# Fitting a helical minibinder to a polyketide cyclase/dehydrase

The site on this polyketide cyclase/dehydrase poses a problem of shape and polarity. A leucine-rich helix lies beside loops containing proline and glycine, and positively charged side chains border the patch. A binder has to cover this uneven, greasy surface without crowding it, while leaving charged groups access to water or to a partner.

Target sequence: MRFESSTQIDAPPARVFEVFSDVERWPEWTASVTSVERLDTGPLRVGSKARIRQPKLPAAVWEVTELVDGSHFIWVAKAPGVTTVGGHYVEASGDGSRAISRLDQNGPGGWLIGTLTKGLTNRYLTMETAGLKAQAESST

Starting minibinder, 66 residues: SPAGLSEAEKAEDRRAARKVRRGFEAFMRAARKSDGSRAMRKLVRFGKKAYAYSLILYDMMLAPDQ

Modelled complex:
Amino acid sequence: MRFESSTQIDAPPARVFEVFSDVERWPEWTASVTSVERLDTGPLRVGSKARIRQPKLPAAVWEVTELVDGSHFIWVAKAPGVTTVGGHYVEASGDGSRAISRLDQNGPGGWLIGTLTKGLTNRYLTMETAGLKAQAESST
Amino acid sequence: SPAGLSEAEKAEDRRAARKVRRGFEAFMRAARKSDGSRAMRKLVRFGKKAYAYSLILYDMMLAPDQ
Repeated sequence: MRFESSTQIDAPPARVFEVFSDVERWPEWTASVTSVERLDTGPLRVGSKARIRQPKLPAAVWEVTELVDGSHFIWVAKAPGVTTVGGHYVEASGDGSRAISRLDQNGPGGWLIGTLTKGLTNRYLTMETAGLKAQAESST
Repeated sequence: SPAGLSEAEKAEDRRAARKVRRGFEAFMRAARKSDGSRAMRKLVRFGKKAYAYSLILYDMMLAPDQ
């Protein structure tokens, strides 16, 4: 069961991906994430793990399964009977970028969890892409 | 709650929970009529785990802030 949010961002793809992949800073720009604790050191890469806390949800450990610098990263969280896949994509679009946050609820309980959490998932994905836009477009 | 749920959003989530309960009950009725194959027993086991997890999620999503 798939959900997604996308937005146009007035910043270069490399800048947008830098913000998106700096996962420990997500609480600074999206209210959908309370905290991110990296469980390993060094650059985010395939096999990197993070404990993520979100409002109204139990804490979960996410593991990076794919990362292409400047383009996208994918991480996965496992729960009883369901596997949740989070996709984070950045592409060149006009004079800036298009960013996509995508979430898939897979496994025997995918429809169950996806249907129950549909409203919350859509709200949090929208907060994530809106926060990413604001953060990536701010000048320092 | 930092997310700030409206009454309309709460009503949407309650409808979703009712749909999930009815779907799981229908799945369980169908499973009880099945041949009890190894594949079916595994599906039922993981489906039950997912449903139990969904009840925990529902309580967290709609619990009043205290």

All structures and outcomes here are computed rather than measured, so every statement about binding is a prediction.

In the starting model, the binder's first helix lies along target L112, T115 and L116 and forms salt bridges to target R123. Its second helix spans the target's helix and neighboring loops, and its tail meets target K56. Each mutant is made from the best design so far and compared with it.

## 1. Mutant A17L

Binder A17, in the first helix, only grazes target L116. With A17L introduced, the predicted affinity of the binder for the target falls. The leucine does rest against target L116, but binder M60 loses its contact with target K56. The extra bulk may shift the binder enough to disturb packing elsewhere. Alanine stays.

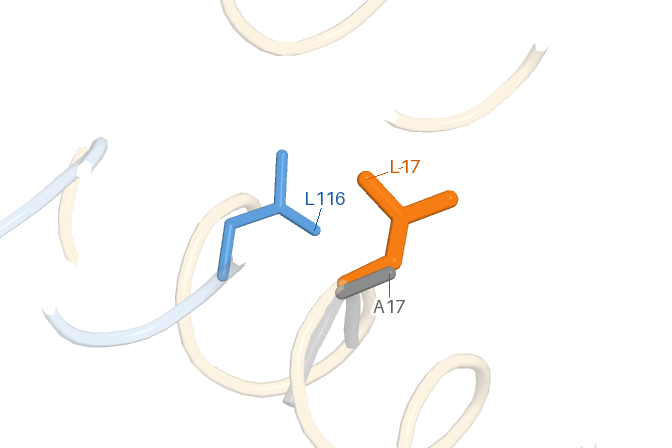
A17L beside target L116, with the old side chain in gray, the new one in orange and the target in blue. Throughout, dashed lines are the polar contacts of just the one model drawn; the text goes by what most predictions agree on, which may be fewer bonds.

## 2. Mutant A50M

Binder A50, in the second helix, sits against G81 in a target loop. Once methionine takes its place, binding is expected to decrease sharply. The mutant cannot be placed reliably on the target, so its contacts are unknown. Glycine allows a very close approach, and the space probably suits a methyl group much better than a long side chain. The mutation is dropped.

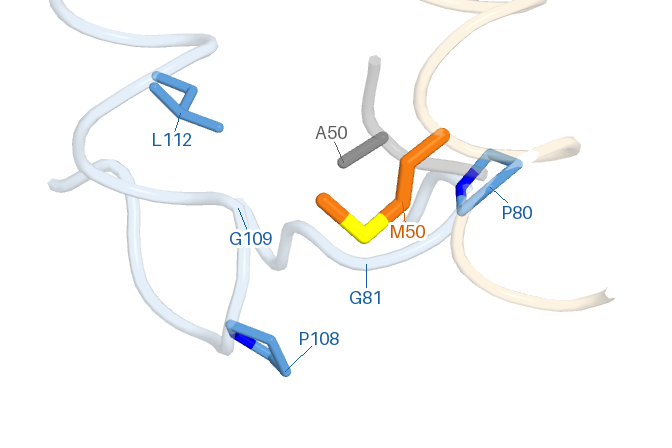
A50M with target P80, G81, P108, G109 and L112.

## 3. Mutant Y53W

Binder Y53, in the second helix, touches target P58, A79, P80, V82 and I113. The likely effect of Y53W is that predicted binding gets weaker. Tryptophan loses target V82 and keeps the other partners. Its fused rings may fit the junction of loops, strands and helix less comfortably than a single ring does, and tyrosine is retained.

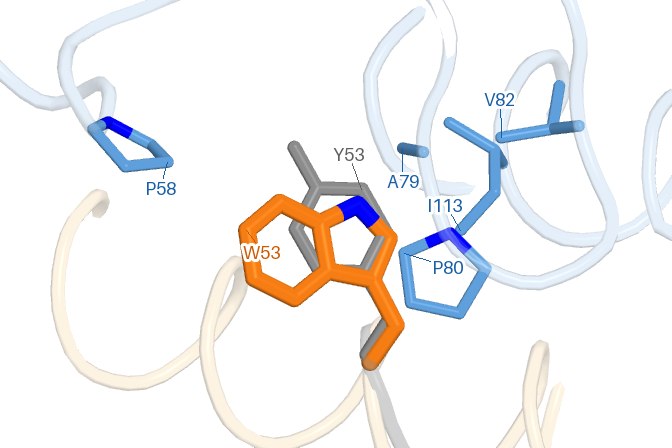
Y53W among target P58, A79, P80, V82 and I113.

## 4. Mutant F46E

Binder F46, in the second helix, leans on P108 in a target loop. In the model, mutant F46E behaves as an improved binder. Glutamate still meets target P108, and binder P2 gains a contact with target A31.

These contacts do not clearly explain the gain. One possibility is that glutamate's methylene groups suffice to cover the proline, while its charge faces water near binder K42 and K49. The F46E mutant becomes the best design so far.

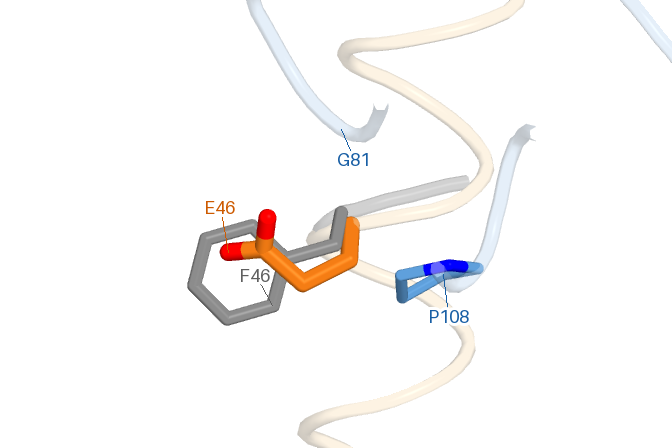
F46E with target G81 and P108.

## 5. Mutant S54W

Binder S54, in the second helix, lightly brushes target I113 and L116. With S54W, predicted binding weakens greatly. No dependable model of the complex emerges. The serine faces the target helix between binder A50 and L57, where there is probably too little room for an indole ring, and it stays in the design.

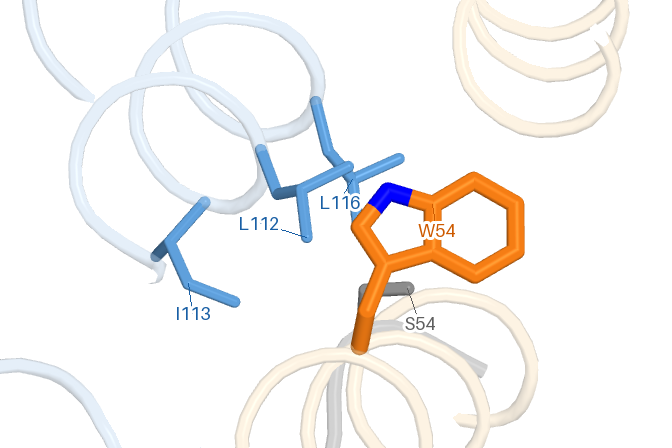
S54W with target L112, I113 and L116.

## 6. Mutant A3G

Binder A3, in the N-terminal loop, makes only glancing contact with target K56. As a result of A3G, predicted affinity is neither gained nor lost. Glycine skims target P55, K56 and Y124 without settling against them, which suggests that the methyl group contributes little. The mutation is not carried forward.

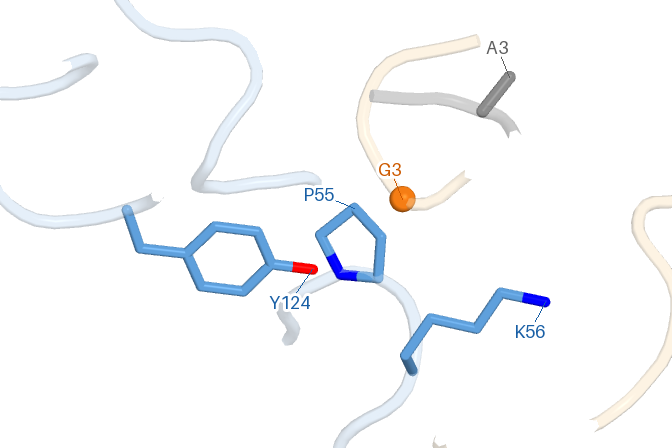
A3G near target P55, K56 and Y124, with the old binder laid onto the new pose.

## 7. Mutant Y53L

The ring of binder Y53 reaches from target I113 to target P58, A79, P80 and V82. With Y53L introduced, computed affinity falls. Leucine keeps only target I113. Hydrophobic character alone seems insufficient here, since a shorter, branched side chain lacks the flat face that an aromatic ring offers to prolines. Tyrosine remains.

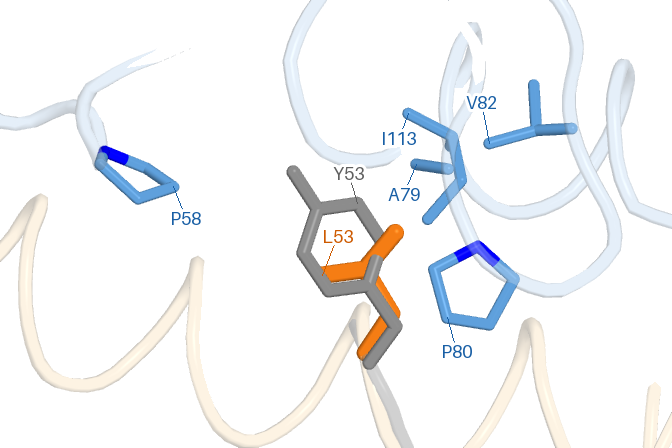
Y53L among target P58, A79, P80, V82 and I113.

## 8. Mutant G47M

Binder G47, in the second helix, scarcely reaches target P108 and L112. For the G47M mutant, binding is expected to increase relative to the best design so far. Methionine now lies against both residues. Its flexible, nonpolar side chain probably fills a space that glycine leaves open, and replacing glycine may also steady the helix. The best design so far is now F46E/G47M.

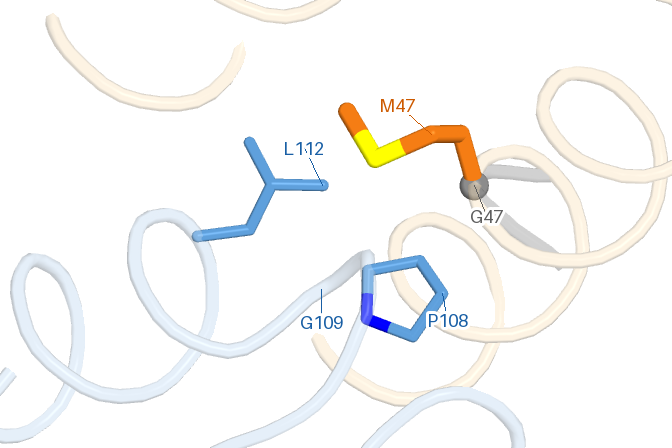
G47M with target P108, G109 and L112.

## 9. Mutant A3V

In F46E/G47M, binder A3 has no lasting contact with the target. The predicted effect of A3V is that binding gets neither stronger nor weaker. Valine does settle against target A31, P55 and M127, but contacts made by a loose terminus may only just repay the cost of holding it still. Alanine is kept.

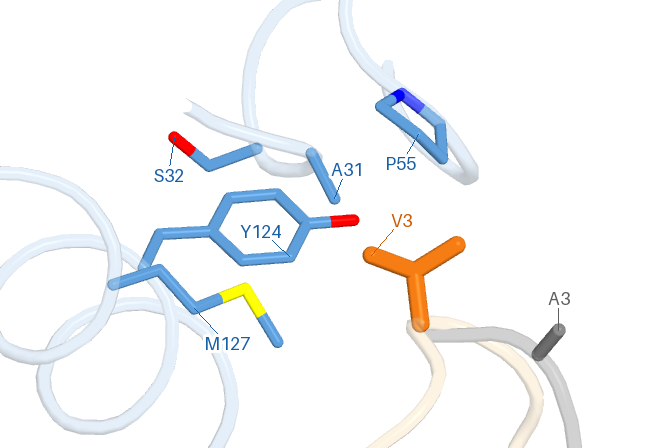
A3V with target A31, S32, P55, Y124 and M127.

## 10. Mutant Y53F

Y53F removes the hydroxyl from the binder ring that contacts target P58, A79, P80, V82 and I113. The mutant is predicted to bind as well as the best design so far. Phenylalanine preserves all of these contacts. Taken with the tryptophan and leucine results, this suggests that the size and flatness of the ring matter and the hydroxyl is dispensable. With nothing gained, tyrosine stays.

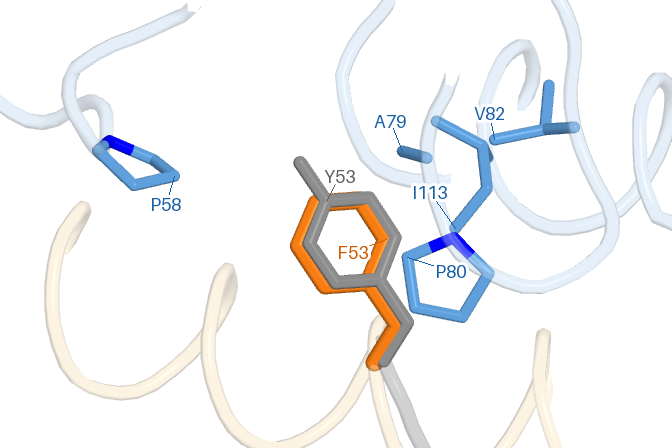
Y53F among target P58, A79, P80, V82 and I113.

## 11. Mutant S1P

Binder S1 begins the chain and has no stable partner on the target. With S1P, modelled binding holds steady. Proline finds no partner either, so restricting the backbone at this free end appears to matter little to the interface. The mutation is set aside.

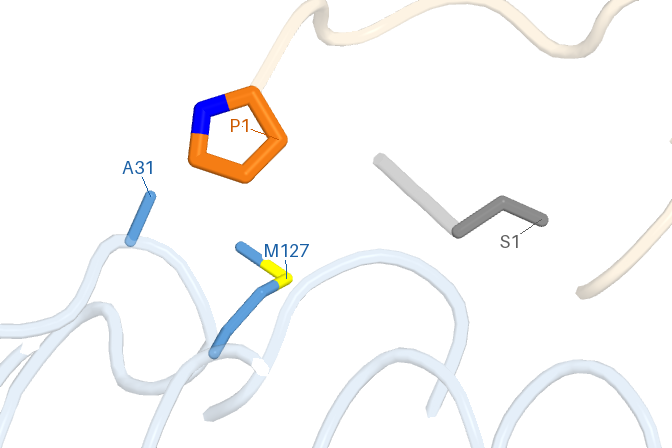
S1P with target A31 and M127, the old binder being laid onto the new pose.

## 12. Mutant E9V

Binder E9, in the first helix, lies against target R123. As a result of E9V, computed affinity is neither gained nor lost. Valine touches the same arginine, which suggests that this contact relies more on the side chain's carbon atoms than on its charge. Glutamate is retained.

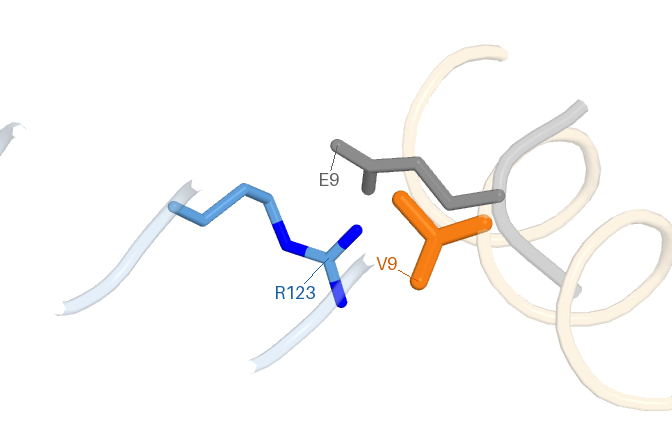
E9V beside target R123.

## 13. Mutant A50S

A50S adds a hydroxyl to the small binder side chain that abuts target G81. With this mutation introduced, predicted affinity holds steady. Serine forms a hydrogen bond to the backbone of target P80, while binder Y53 loses contact with target V82. Serine seems small enough to fit, but its new bond may merely replace one to water. The lost contact also cautions against blaming the Y53W result on target V82 alone. Alanine remains.

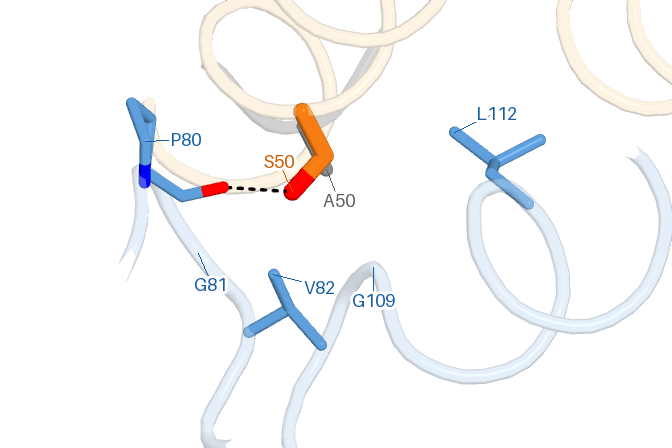
A50S with target P80, G81, V82, G109 and L112.

## 14. Mutant A63E

Binder A63, in the C-terminal loop, makes a backbone hydrogen bond to target K56. Once glutamate replaces it, binding is expected to stay level with the best design so far. The hydrogen bond disappears, and the new residue only brushes the lysine. Opposite charges need not pair when water surrounds them, and binder D65 already supplies a salt bridge here. A63E is not adopted.

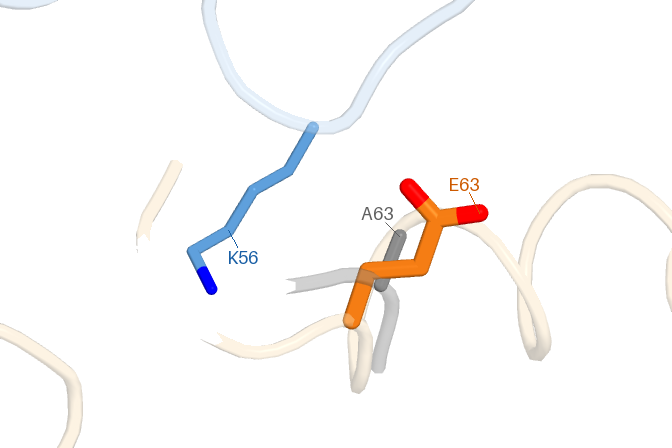
A63E beside target K56.

## 15. Mutant A50M

A50M is now made in the F46E/G47M background, where binder A50 still rests on target G81. The predicted effect is that binding gets far weaker.

The methionine lies against target G109 and I113 instead, and the interface rearranges. Binder F24 and M47 lose target L112, and binder E46 loses target P108. Binder A3, L57 and M61 gain target Y124, L116 and L120, respectively, but this does not compensate. The long side chain probably levers one end of the binder away from the target, and alanine is kept.

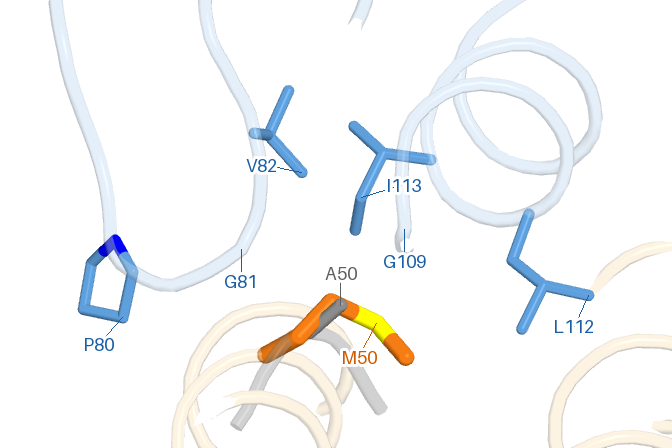
A50M with target P80, G81, V82, G109, L112 and I113.

## 16. Mutant S1N

S1N places an amide at the binder's N terminus, where serine makes no persistent contact. In the model, the mutant behaves as a binder equivalent to the best design so far. Asparagine just reaches target M127, probably too lightly to matter. Serine stays.

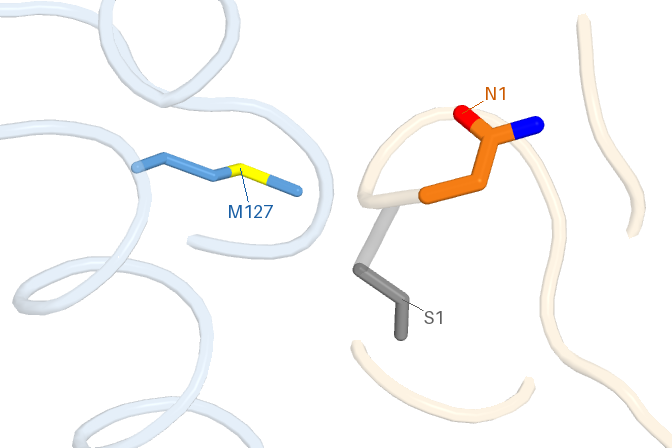
S1N near target M127, with the old binder laid onto the new pose.

## 17. Mutant K49N

Binder K49, in the second helix, rests against target P80. With K49N, predicted binding holds steady. The shorter asparagine retains only a slight touch on the proline, so the lysine's contact appears to be a minor one, perhaps because binder Y53 also covers that residue. The mutation is not carried forward.

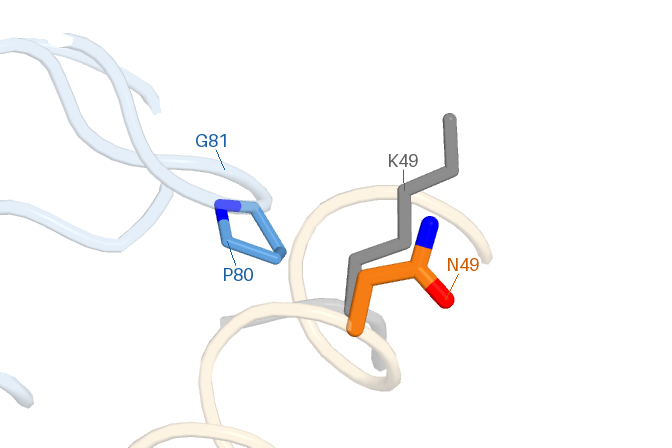
K49N with target P80 and G81.

## 18. Mutant S1G

S1G removes the side chain of binder S1, which has no regular contact with the target. As a result, modelled affinity is neither gained nor lost. Glycine is equally unengaged. Along with proline and asparagine, it points to a position outside the working interface, and serine is left in place.

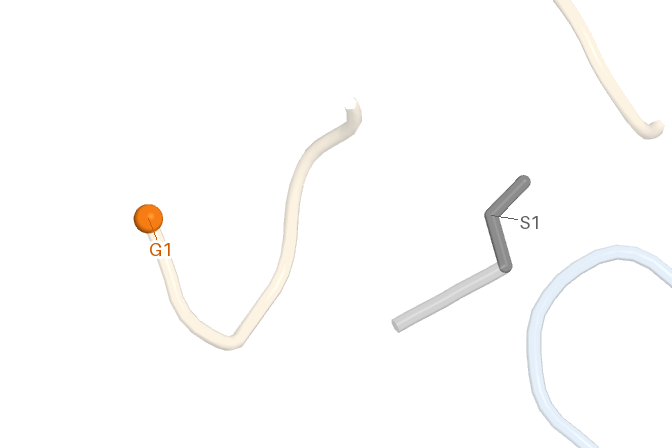
S1G with the old binder laid onto the new pose and no target residue close enough to draw.

## 19. Mutant Y58T

Binder Y58, in the second helix, leans against target L116. With Y58T introduced, predicted affinity is essentially unchanged. Threonine hardly reaches that leucine, but binder L57 now makes contact with it and may make up for the missing ring. Tyrosine is retained.

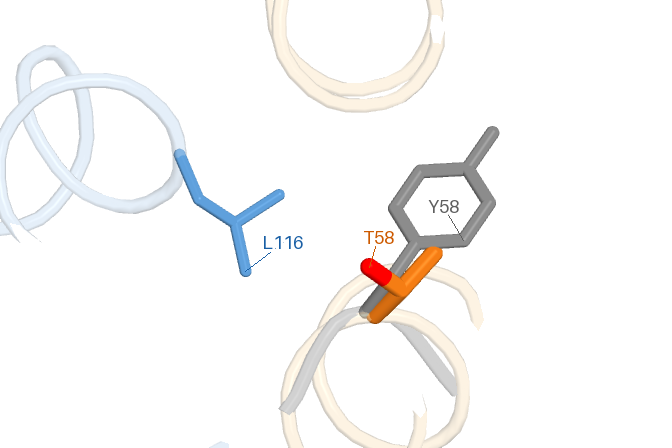
Y58T beside target L116.

## What the target wants from a binder

The best design overall is F46E/G47M, which is predicted to bind far better than the starting design and has a confidently modelled interface.

Final sequence: SPAGLSEAEKAEDRRAARKVRRGFEAFMRAARKSDGSRAMRKLVREMKKAYAYSLILYDMMLAPDQ

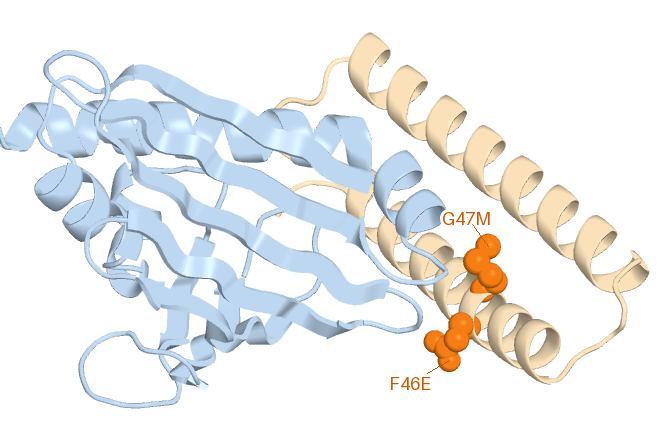
The whole final complex, with the target in pale blue, the binder in pale orange and the side chains changed by F46E/G47M as orange spheres.

The predictions favor a continuous nonpolar face across both binder helices. Binder A16, V20 and F24 cover the target helix around L112 and L116, while binder L57, M60 and M61 extend the packing toward target P58 and T117. In the tail, binder D65 pairs with target K56. These roles rest on modelled contacts alone, since none of these positions is mutated here.

The clearest preferences lie in the binder's second helix. Position 53 favors a single aromatic ring, tyrosine or phenylalanine, over tryptophan or leucine. Position 50 favors a small residue, alanine or serine, against target G81. Position 47 benefits from a methionine that reaches target P108 and L112, and position 46 does better with glutamate than with phenylalanine.

The predictions disfavor added bulk where the binder already lies close to the target, as with leucine at binder position 17 and especially methionine at 50 or tryptophan at 54. They are indifferent to the mutations tried at binder positions 1, 3, 9, 49, 58 and 63. A light contact is therefore not reason enough to enlarge a residue: the models favor a larger side chain where it appears to fill open space in the main interface without displacing its neighbors.